The binder covered a surface formed by two helical stretches and their neighbouring loops on the target, a predicted metal-dependent phosphohydrolase of the HD superfamily from Sphingobacteriaceae. All structures and binding outcomes described here were computed, with no experimental measurements behind them.

Target sequence: MKHAFLFLLVMATTLANAVADDGARLKATYLEILKPYGADEALLDRCWEEVVEAYTGPRRHYHNLEHLANFERHLHSCKDSLEDFETAYLAMIYHDVVYFTTDGTNEDQSAAFADRHLALLGYPADKVARCHALIMATKTHAGSTDSDTNYFVDADMAILGADPAAYQRYVANIRQEYGASPQFDRGRQRVLQHFLDMDRLFKTDLFFDRFEKQARKNIAAELRSLQAN

Starting binder, a 120-residue nanobody: EVQLVESGGGLVQPGGSLTLSCAASGSSIDKYTMAWYRQAPGKKRELVAGIYKLGATAYMDSVKGRFTISRDNAKNSVYLQMNSLRAEDTAVYYCAAHKGMRLDGDPDYWGQGTLVTVSS

Folding the sequences together gives this model.
């Protein structure tokens, strides 16, 4: 019992430190990308404060800093295939900054939020527009003729192909964000069936080879569970 | 502590326009994310629009494209321009202030509300 209690305490402390390290890494990379475009440090810090406040809200059980850190890891895994890593990184930071569970325009509004911040920070207008387009692509996760878009939406969806324990945590967290209702369960079933009906869930060979099989297993198992109720 | 006083509510016909104002005192609004909420009869109070400290905005789906939130930190005021009003926009409208930078939590401060009625 003492060894089990100490082991659990050490693991909890290690996890809290890992989350804090993720936030610091995300901020450092955000600043590194944006500092060359000429905004002063105070403005950069204020923009980051708005971003981090959004992702640490009390109802952000999934769409939080951990989601961004996971997305970041997936973007790094395909970095050599991305034409504009800077813009993909910024799109990742902003893509869920506006998130209301009763609203169907979250991606539109997150893109507009990014437009405002990036313009203030002096990011080039053509790259701001590209960031906007990447965020908008997370609305449908449809295939694109643009390679960066396909890697970006695949990285956002990689959680679907996670090991079963991680997938179950994701499912629980999403359910908690939406307030766990029959309406949510019906909507979830429709989304999961839509994913299963697609010829391929992941658009790029990199993410398809890694995640497609497990994602289909995870989604089918969750759909069966929802239908059994 | 900030005090918030709404004005500009009233009776308006469907398709009409109305501007709500929120005057703040006791503290500068530049420290807050500002928002408008509304409560229709028999309904829960719901976020209508928010405006962050740096001017980014968020809107509920049913008002996007029709309502515009703005802030004027120099006048310590927040506005809601409401266009193309519909009967379902009838509610008491509340100005609110959030100490944090986010709209998904409860506001820290509320105004007393101003009634908007959309009817023929």
């Amino acid at each position: 019992m003492k060894h089990a209690f100490l082991f659990l305490l050490v693991m909890a402390t290690t996890l809290a430190n890992a989350v804090a390290d993720d936030g610091a890494r995300l901020k450092a990379t955000y600043l590194e990308i944006l500092k060359p475009y000429g905004a002063d440090e105070a403005l950069l810090d204020r923009c980051w404060e708005e971003v981090v406040e959004a992702y640490t809200g009390p109802r952000r059980h999934y769409h939080n800093l951990e989601h961004l850190a996971n997305f970041e890891r997936h973007l790094h895994s395909c970095k050599d295939s991305l034409e504009d890593f800077e813009t993909a990184y910024l799109a990742m930071i902003y893509h869920d900054v506006v998130y209301f569970t009763t609203d169907g325009t979250n991606e539109d509004q997150s893109a507009a939020f990014a437009d405002r911040h990036l313009a203030l920070l002096g990011y080039p207008a053509d790259k701001v527009a590209r960031c906007h387009a990447l965020i908008m692509a997370t609305k449908t996760h449809a295939g694109s003729t643009d390679s960066d878009t396909n890697y970006f939406v695949d990285a956002d969806m990689a959680i679907l192909g996670a090991d079963p324990a991680a997938y179950q945590r994701y499912v629980a967290n999403i359910r908690q964000e939406y307030g766990a209702s029959p309406q949510f369960d019906r909507g979830r079933q429709r989304v999961l069936q839509h994913f299963l009906d697609m010829d391929r869930l992941f658009k790029t060979d990199l993410f398809f080879d890694r995640f497609e099989k497990q994602a289909r297993k995870n989604i089918a198992a969750e759909l069966r569970s929802l239908q059994a109720n | 502590e900030v005090q918030l006083v709404e004005s500009g509510g009233g009776l308006v016909q469907p398709g009409g326009s109305l501007t709500l104002s929120c005057a703040a005192s006791g503290s500068s609004i530049d420290k807050y994310t500002m928002a408008w909420y509304r409560q229709a009869p028999g309904k829960k109070r719901e976020l209508v629009a928010g405006i962050y400290k740096l001017g980014a905005t968020a809107y509920m789906d049913s008002v996007k494209g029709r309502f515009t939130i703005s802030r004027d930190n120099a006048k310590n005021s927040v506005y809601l321009q409401m266009n193309s009003l519909r009967a379902e926009d009838t509610a008491v409208y509340y100005c609110a202030a959030h100490k944090g930078m986010r709209l998904d939590g409860d506001p820290d401060y509320w105004g007393q509300g101003t009634l908007v009625t959309v009817s023929s």

Residues were numbered sequentially along each chain, not by an antibody scheme. Each round edited the parent sequence, meaning the best design up to that point.

In round 1, with Y52F in place, predicted binding was about the same as for the parent sequence, which was retained. Both rings at this CDR2 position rested against target F113, suggesting that the tyrosine hydroxyl added little.

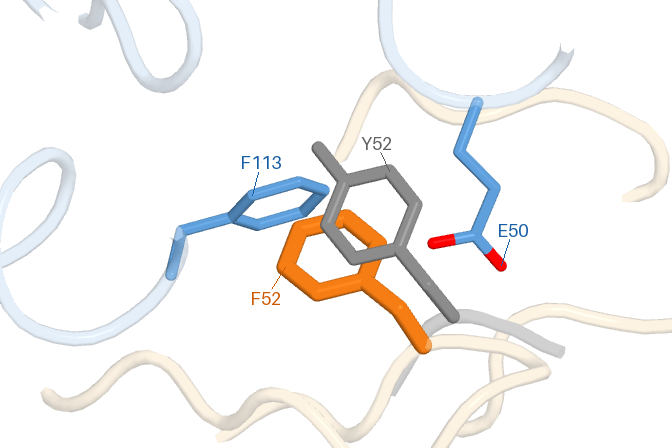
Binder edit Y52F beside target E50 and F113, with the old side chain in gray, the new one in orange and target residues in blue. These views use one predicted model apiece and draw its polar contacts as dashes; the description keeps to bonds found in a majority of the models.

In round 2, the computed effect of Y52L on affinity was detrimental, and the edit was dropped. Leucine still met target F113 and also reached E50, while binder L54 gained target L43. However, binder K53 lost its backbone hydrogen bond to target E50, and binder L103 lost target F100. A branched side chain may have seated the binder differently from a flat ring.

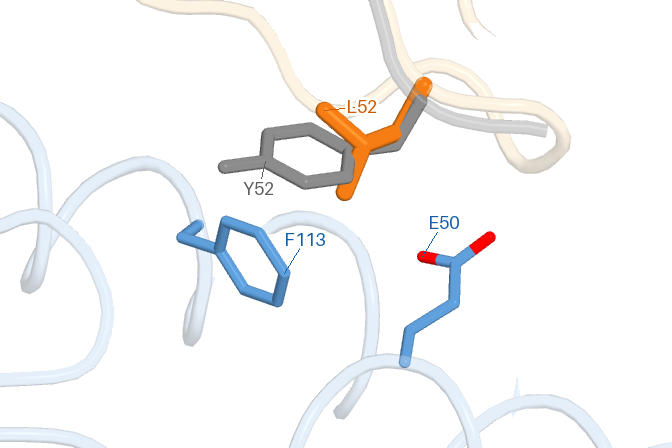
Binder edit Y52L with target E50 and F113.

After A56F in round 3, the binder was predicted to bind far more loosely, and the parent sequence stood. The CDR2 alanine had nestled against target F113 and R116, whereas the variant could not be placed reliably on the target. A phenyl ring probably needed more room than the site offered.

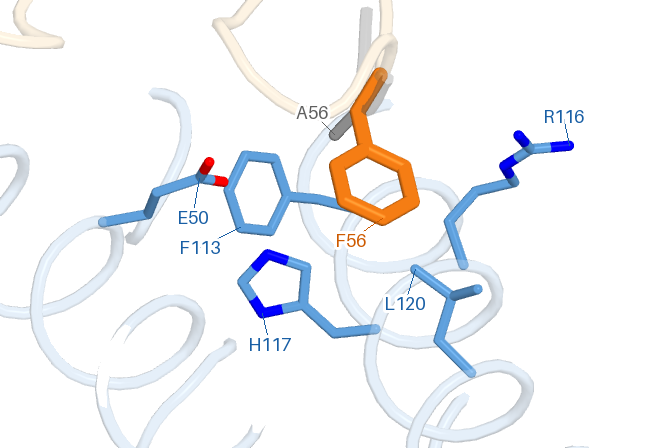
Binder edit A56F among target E50, F113, R116, H117 and L120.

With L54K/D104A in round 4, modelled binding was far weaker, and neither edit was kept. In CDR2, L54 had lain against target R46, C47 and E50, with backbone hydrogen bonds to E50 and R116. In CDR3, D104 had shared a backbone hydrogen bond with target R59. No dependable complex emerged, and this round could not separate the two edits.

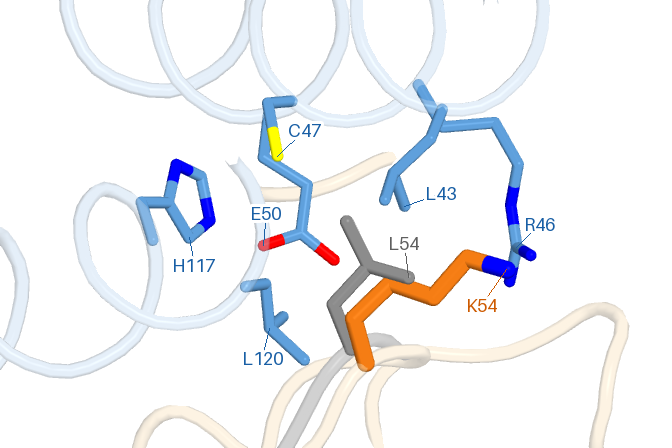
Binder edit L54K, overlaid on the earlier design's pose, near target L43, R46, C47 and E50.

The predicted effect of A56D/Y59R in round 5 was strongly detrimental, and the pair was discarded. These CDR2 edits replaced the alanine beside target F113 and R116 and a tyrosine joined to target Q109 by a backbone hydrogen bond. The variant's binding mode was uncertain. Burying a charge at binder position 56 may have been costly, but either edit could have been responsible.

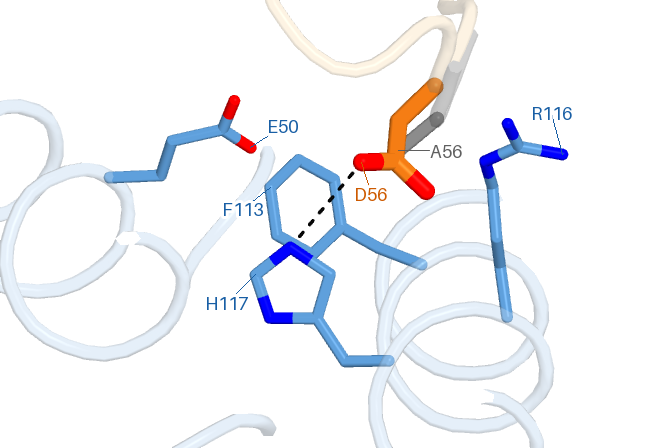
Binder edit A56D with target E50, F113, R116 and H117.

After Y52H/G105E in round 6, much looser binding was expected, and the parent sequence stayed. Binder Y52 had leaned on target F113, while G105 in CDR3 only grazed target R59. With no trustworthy arrangement for the variant, the cost of a more polar ring could not be distinguished from that of replacing a flexible glycine.

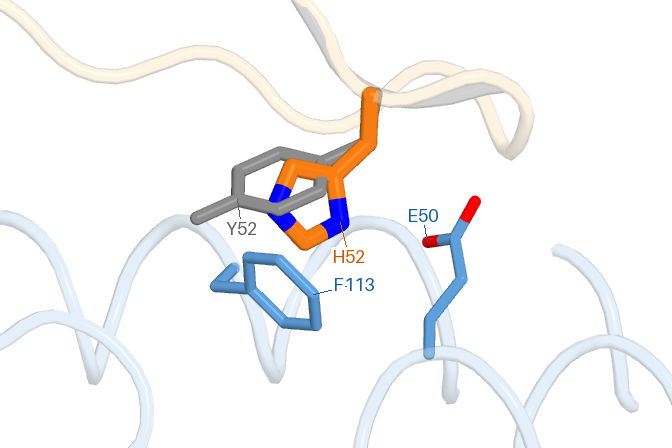
Binder edit Y52H, overlaid on the earlier design's pose, with target E50 and F113.

With Y52P in round 7, computed binding was far weaker, and the edit was rejected. Proline removed the aromatic partner of target F113, and no convincing complex was found. Its constrained backbone may also have distorted CDR2.

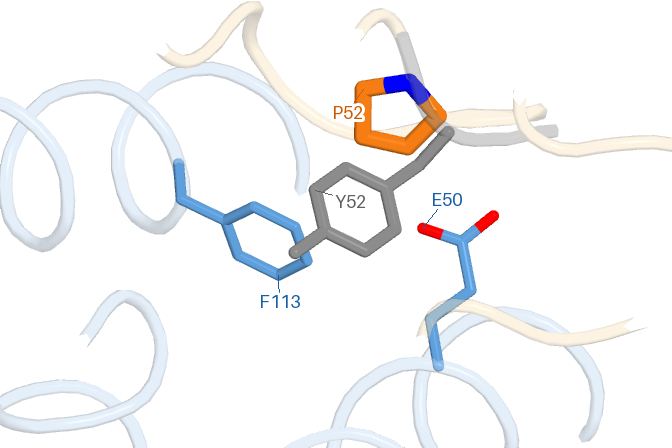
Binder edit Y52P with target E50 and F113.

In round 8, L103W had no appreciable predicted effect on affinity and was not adopted. Both CDR3 side chains contacted target F100, and binder D104 gained packing against target R59. Leucine apparently already supplied enough hydrophobic surface.

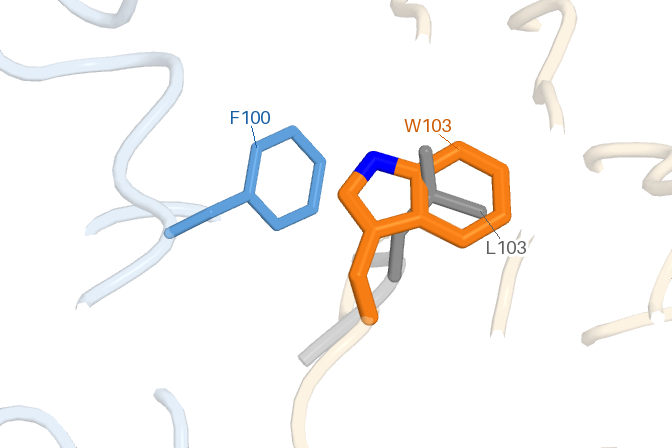
Binder edit L103W beside target F100.

After R102K in round 9, the binder was expected to bind as before, so arginine remained. In CDR3, R102 had touched target G57, whereas lysine found no lasting partner. The original contact therefore seemed to contribute little.

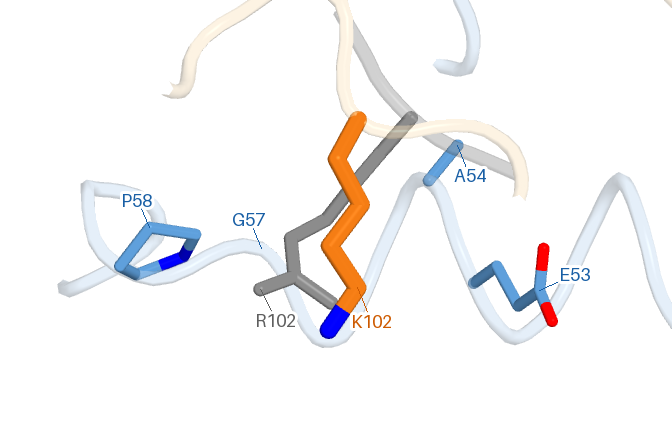
Binder edit R102K with target E53, A54, G57 and P58.

With A58V in round 10, predicted binding was stronger, and the variant became the parent sequence. The CDR2 alanine had only skimmed target F100 and Q109. Valine packed against target V98 and F100, and binder framework residue M60 also gained contact with F100. The two added methyl groups plausibly filled a gap beside this hydrophobic loop.

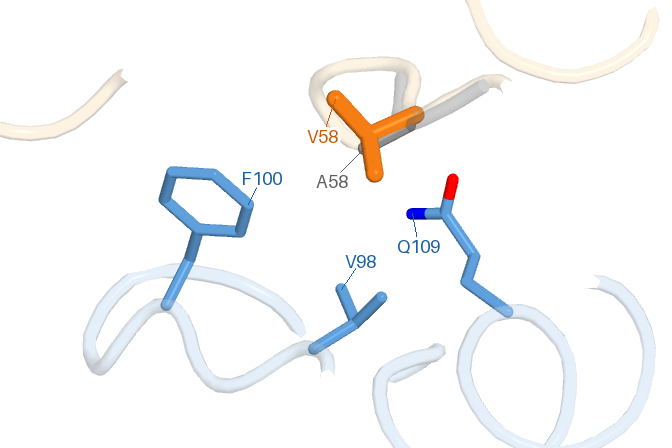
Binder edit A58V with target V98, F100 and Q109.

In round 11, the modelled effect of L54K alone was strongly detrimental, and leucine was retained. No reliable placement replaced the fit against target R46, C47 and E50. Despite the nearby acid, the site appeared to prefer nonpolar packing to a lysine charge. This edit could have sufficed for the loss in round 4, leaving the effect of D104A unknown.

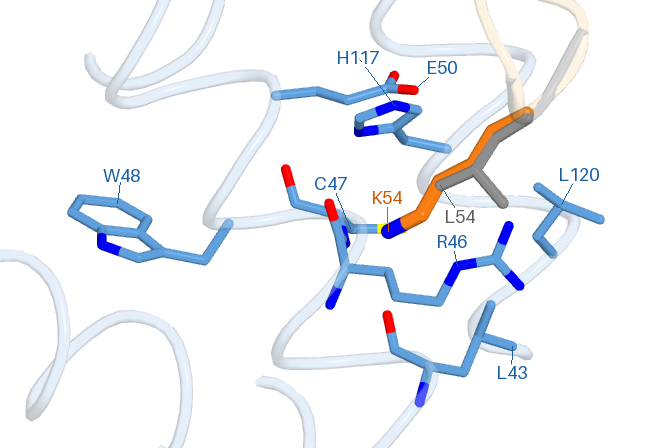
Binder edit L54K, overlaid on the earlier design's pose, near target L43, R46, C47, W48 and E50.

After T57Y in round 12, predicted binding was essentially unchanged, and the edit was set aside. This CDR2 position stayed peripheral, brushing target A112 instead of Q109. Binder V58 gained target Q109, binder R102 gained target P58, and binder D61 no longer sat near the like-charged target D103. These shifts brought no evident net benefit.

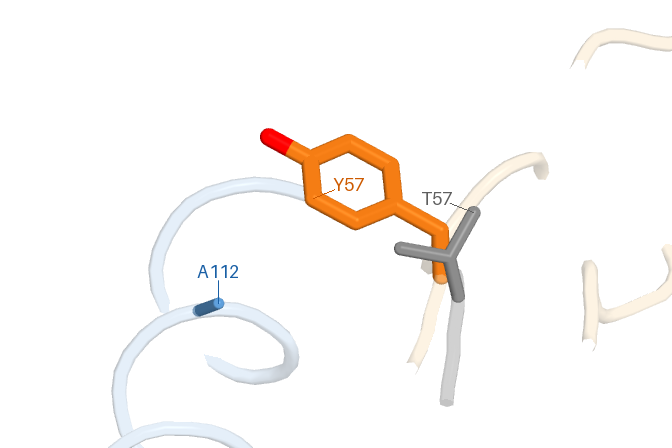
Binder edit T57Y beside target A112.

With Y52F/K53R in round 13, computed binding was stronger, and both CDR2 edits were carried forward. Binder F52 kept the contact with target F113, and binder R53 kept the backbone hydrogen bond to target E50, while binder R102 lost its packing against target E53. These contacts did not explain the gain. Y52F had been neutral earlier, hinting that arginine suited the acidic helix, but K53R was never tested alone.

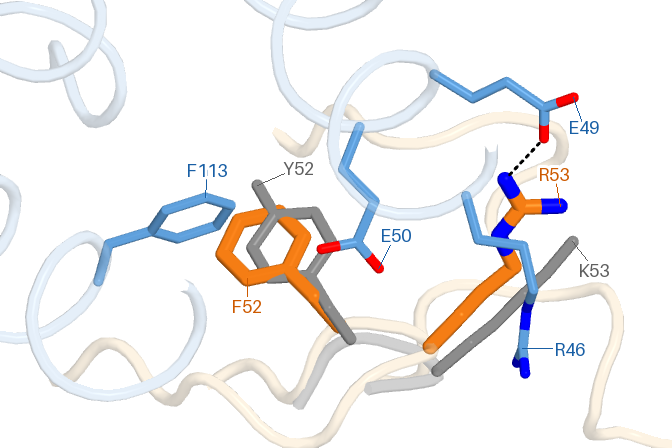
Binder edits Y52F/K53R with target R46, E49, E50 and F113.

The predicted effect of D104S in round 14 was detrimental, and aspartate was kept. It had lain against target R59, whereas serine contacted target F100 instead. Removing a negative charge beside that arginine probably cost a favourable attraction.

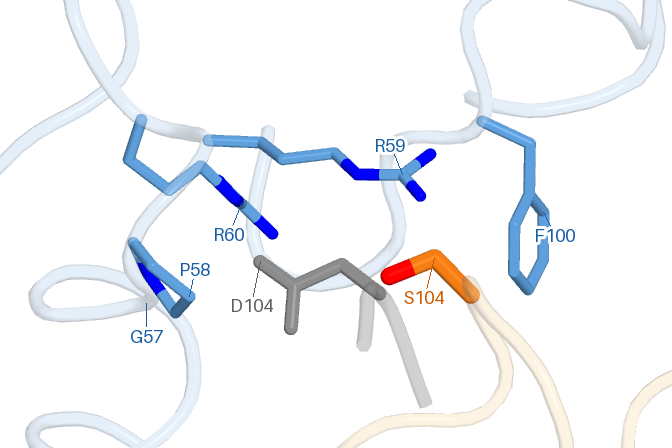
Binder edit D104S with target G57, P58, R59, R60 and F100.

After A56K/M101Y in round 15, the binder was expected to bind far more loosely, and both edits were dropped. Binder A56 had adjoined target F113 and R116. In CDR3, M101 had contacted target E50 and E53, with a backbone hydrogen bond to the latter. The variant lacked a credible bound arrangement, and either larger side chain could have crowded the helices.

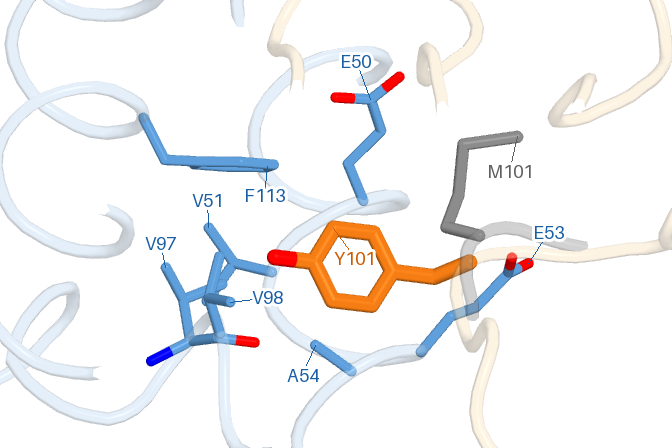
Binder edit M101Y, overlaid on the earlier design's pose, near target E50, E53, A54, V98 and F113.

With R102H in round 16, predicted binding was stronger, and the edit was kept. In the parent sequence, arginine had rested on target P58. Histidine hydrogen-bonded to the backbone of target E53 and fitted against A54, G57 and P58. Its compact polar ring apparently suited this helix-to-loop junction better than the flexible chains of arginine or lysine.

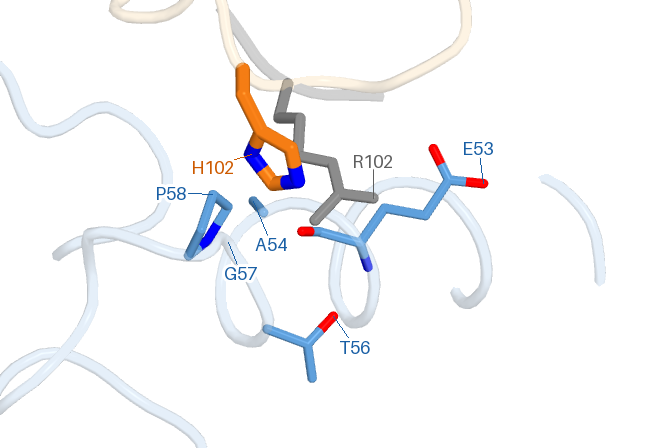
Binder edit R102H with target E53, A54, T56, G57 and P58.

The best design overall carried Y52F/K53R/A58V/R102H, had a confidently modelled interface and was predicted to bind far better than the starting nanobody.

Final sequence: EVQLVESGGGLVQPGGSLTLSCAASGSSIDKYTMAWYRQAPGKKRELVAGIFRLGATVYMDSVKGRFTISRDNAKNSVYLQMNSLRAEDTAVYYCAAHKGMHLDGDPDYWGQGTLVTVSS

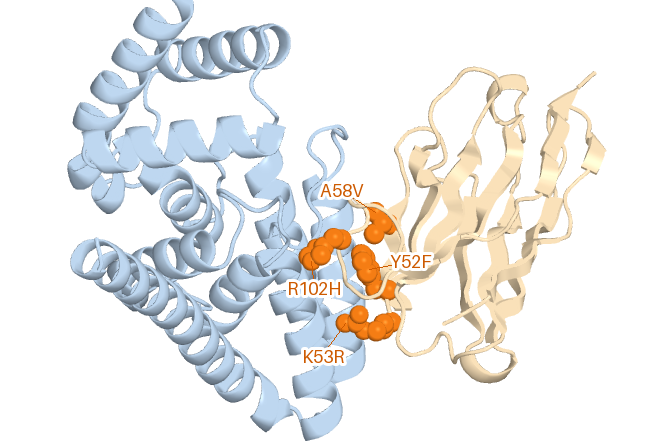
The whole final complex, with the target in pale blue, the binder in pale orange and side chains that differ from the start as orange spheres.

Overall, the predictions favoured an interface carried by CDR2 and CDR3. In CDR2, they favoured phenylalanine or tyrosine at 52 against target F113, leucine at 54 against target R46, C47 and E50, a small alanine at 56, and valine at 58 beside target V98. Arginine at 53, introduced together with F52, formed a salt bridge to target E53 in the final model. In CDR3, they favoured methionine left at 101, histidine at 102, leucine or tryptophan at 103 against target F100, and aspartate at 104, which ended in a salt bridge with target R59. The unedited framework added support, with L47 and M60 on target F100 and K64 paired with target D108.

The predictions disfavoured leucine or proline at binder position 52, lysine at 54, a bulky ring at 56 and serine at 104. Charged residues at 56 and tyrosine at 101 also warranted caution, although, like Y52H, Y59R and G105E, they were tried only in paired edits.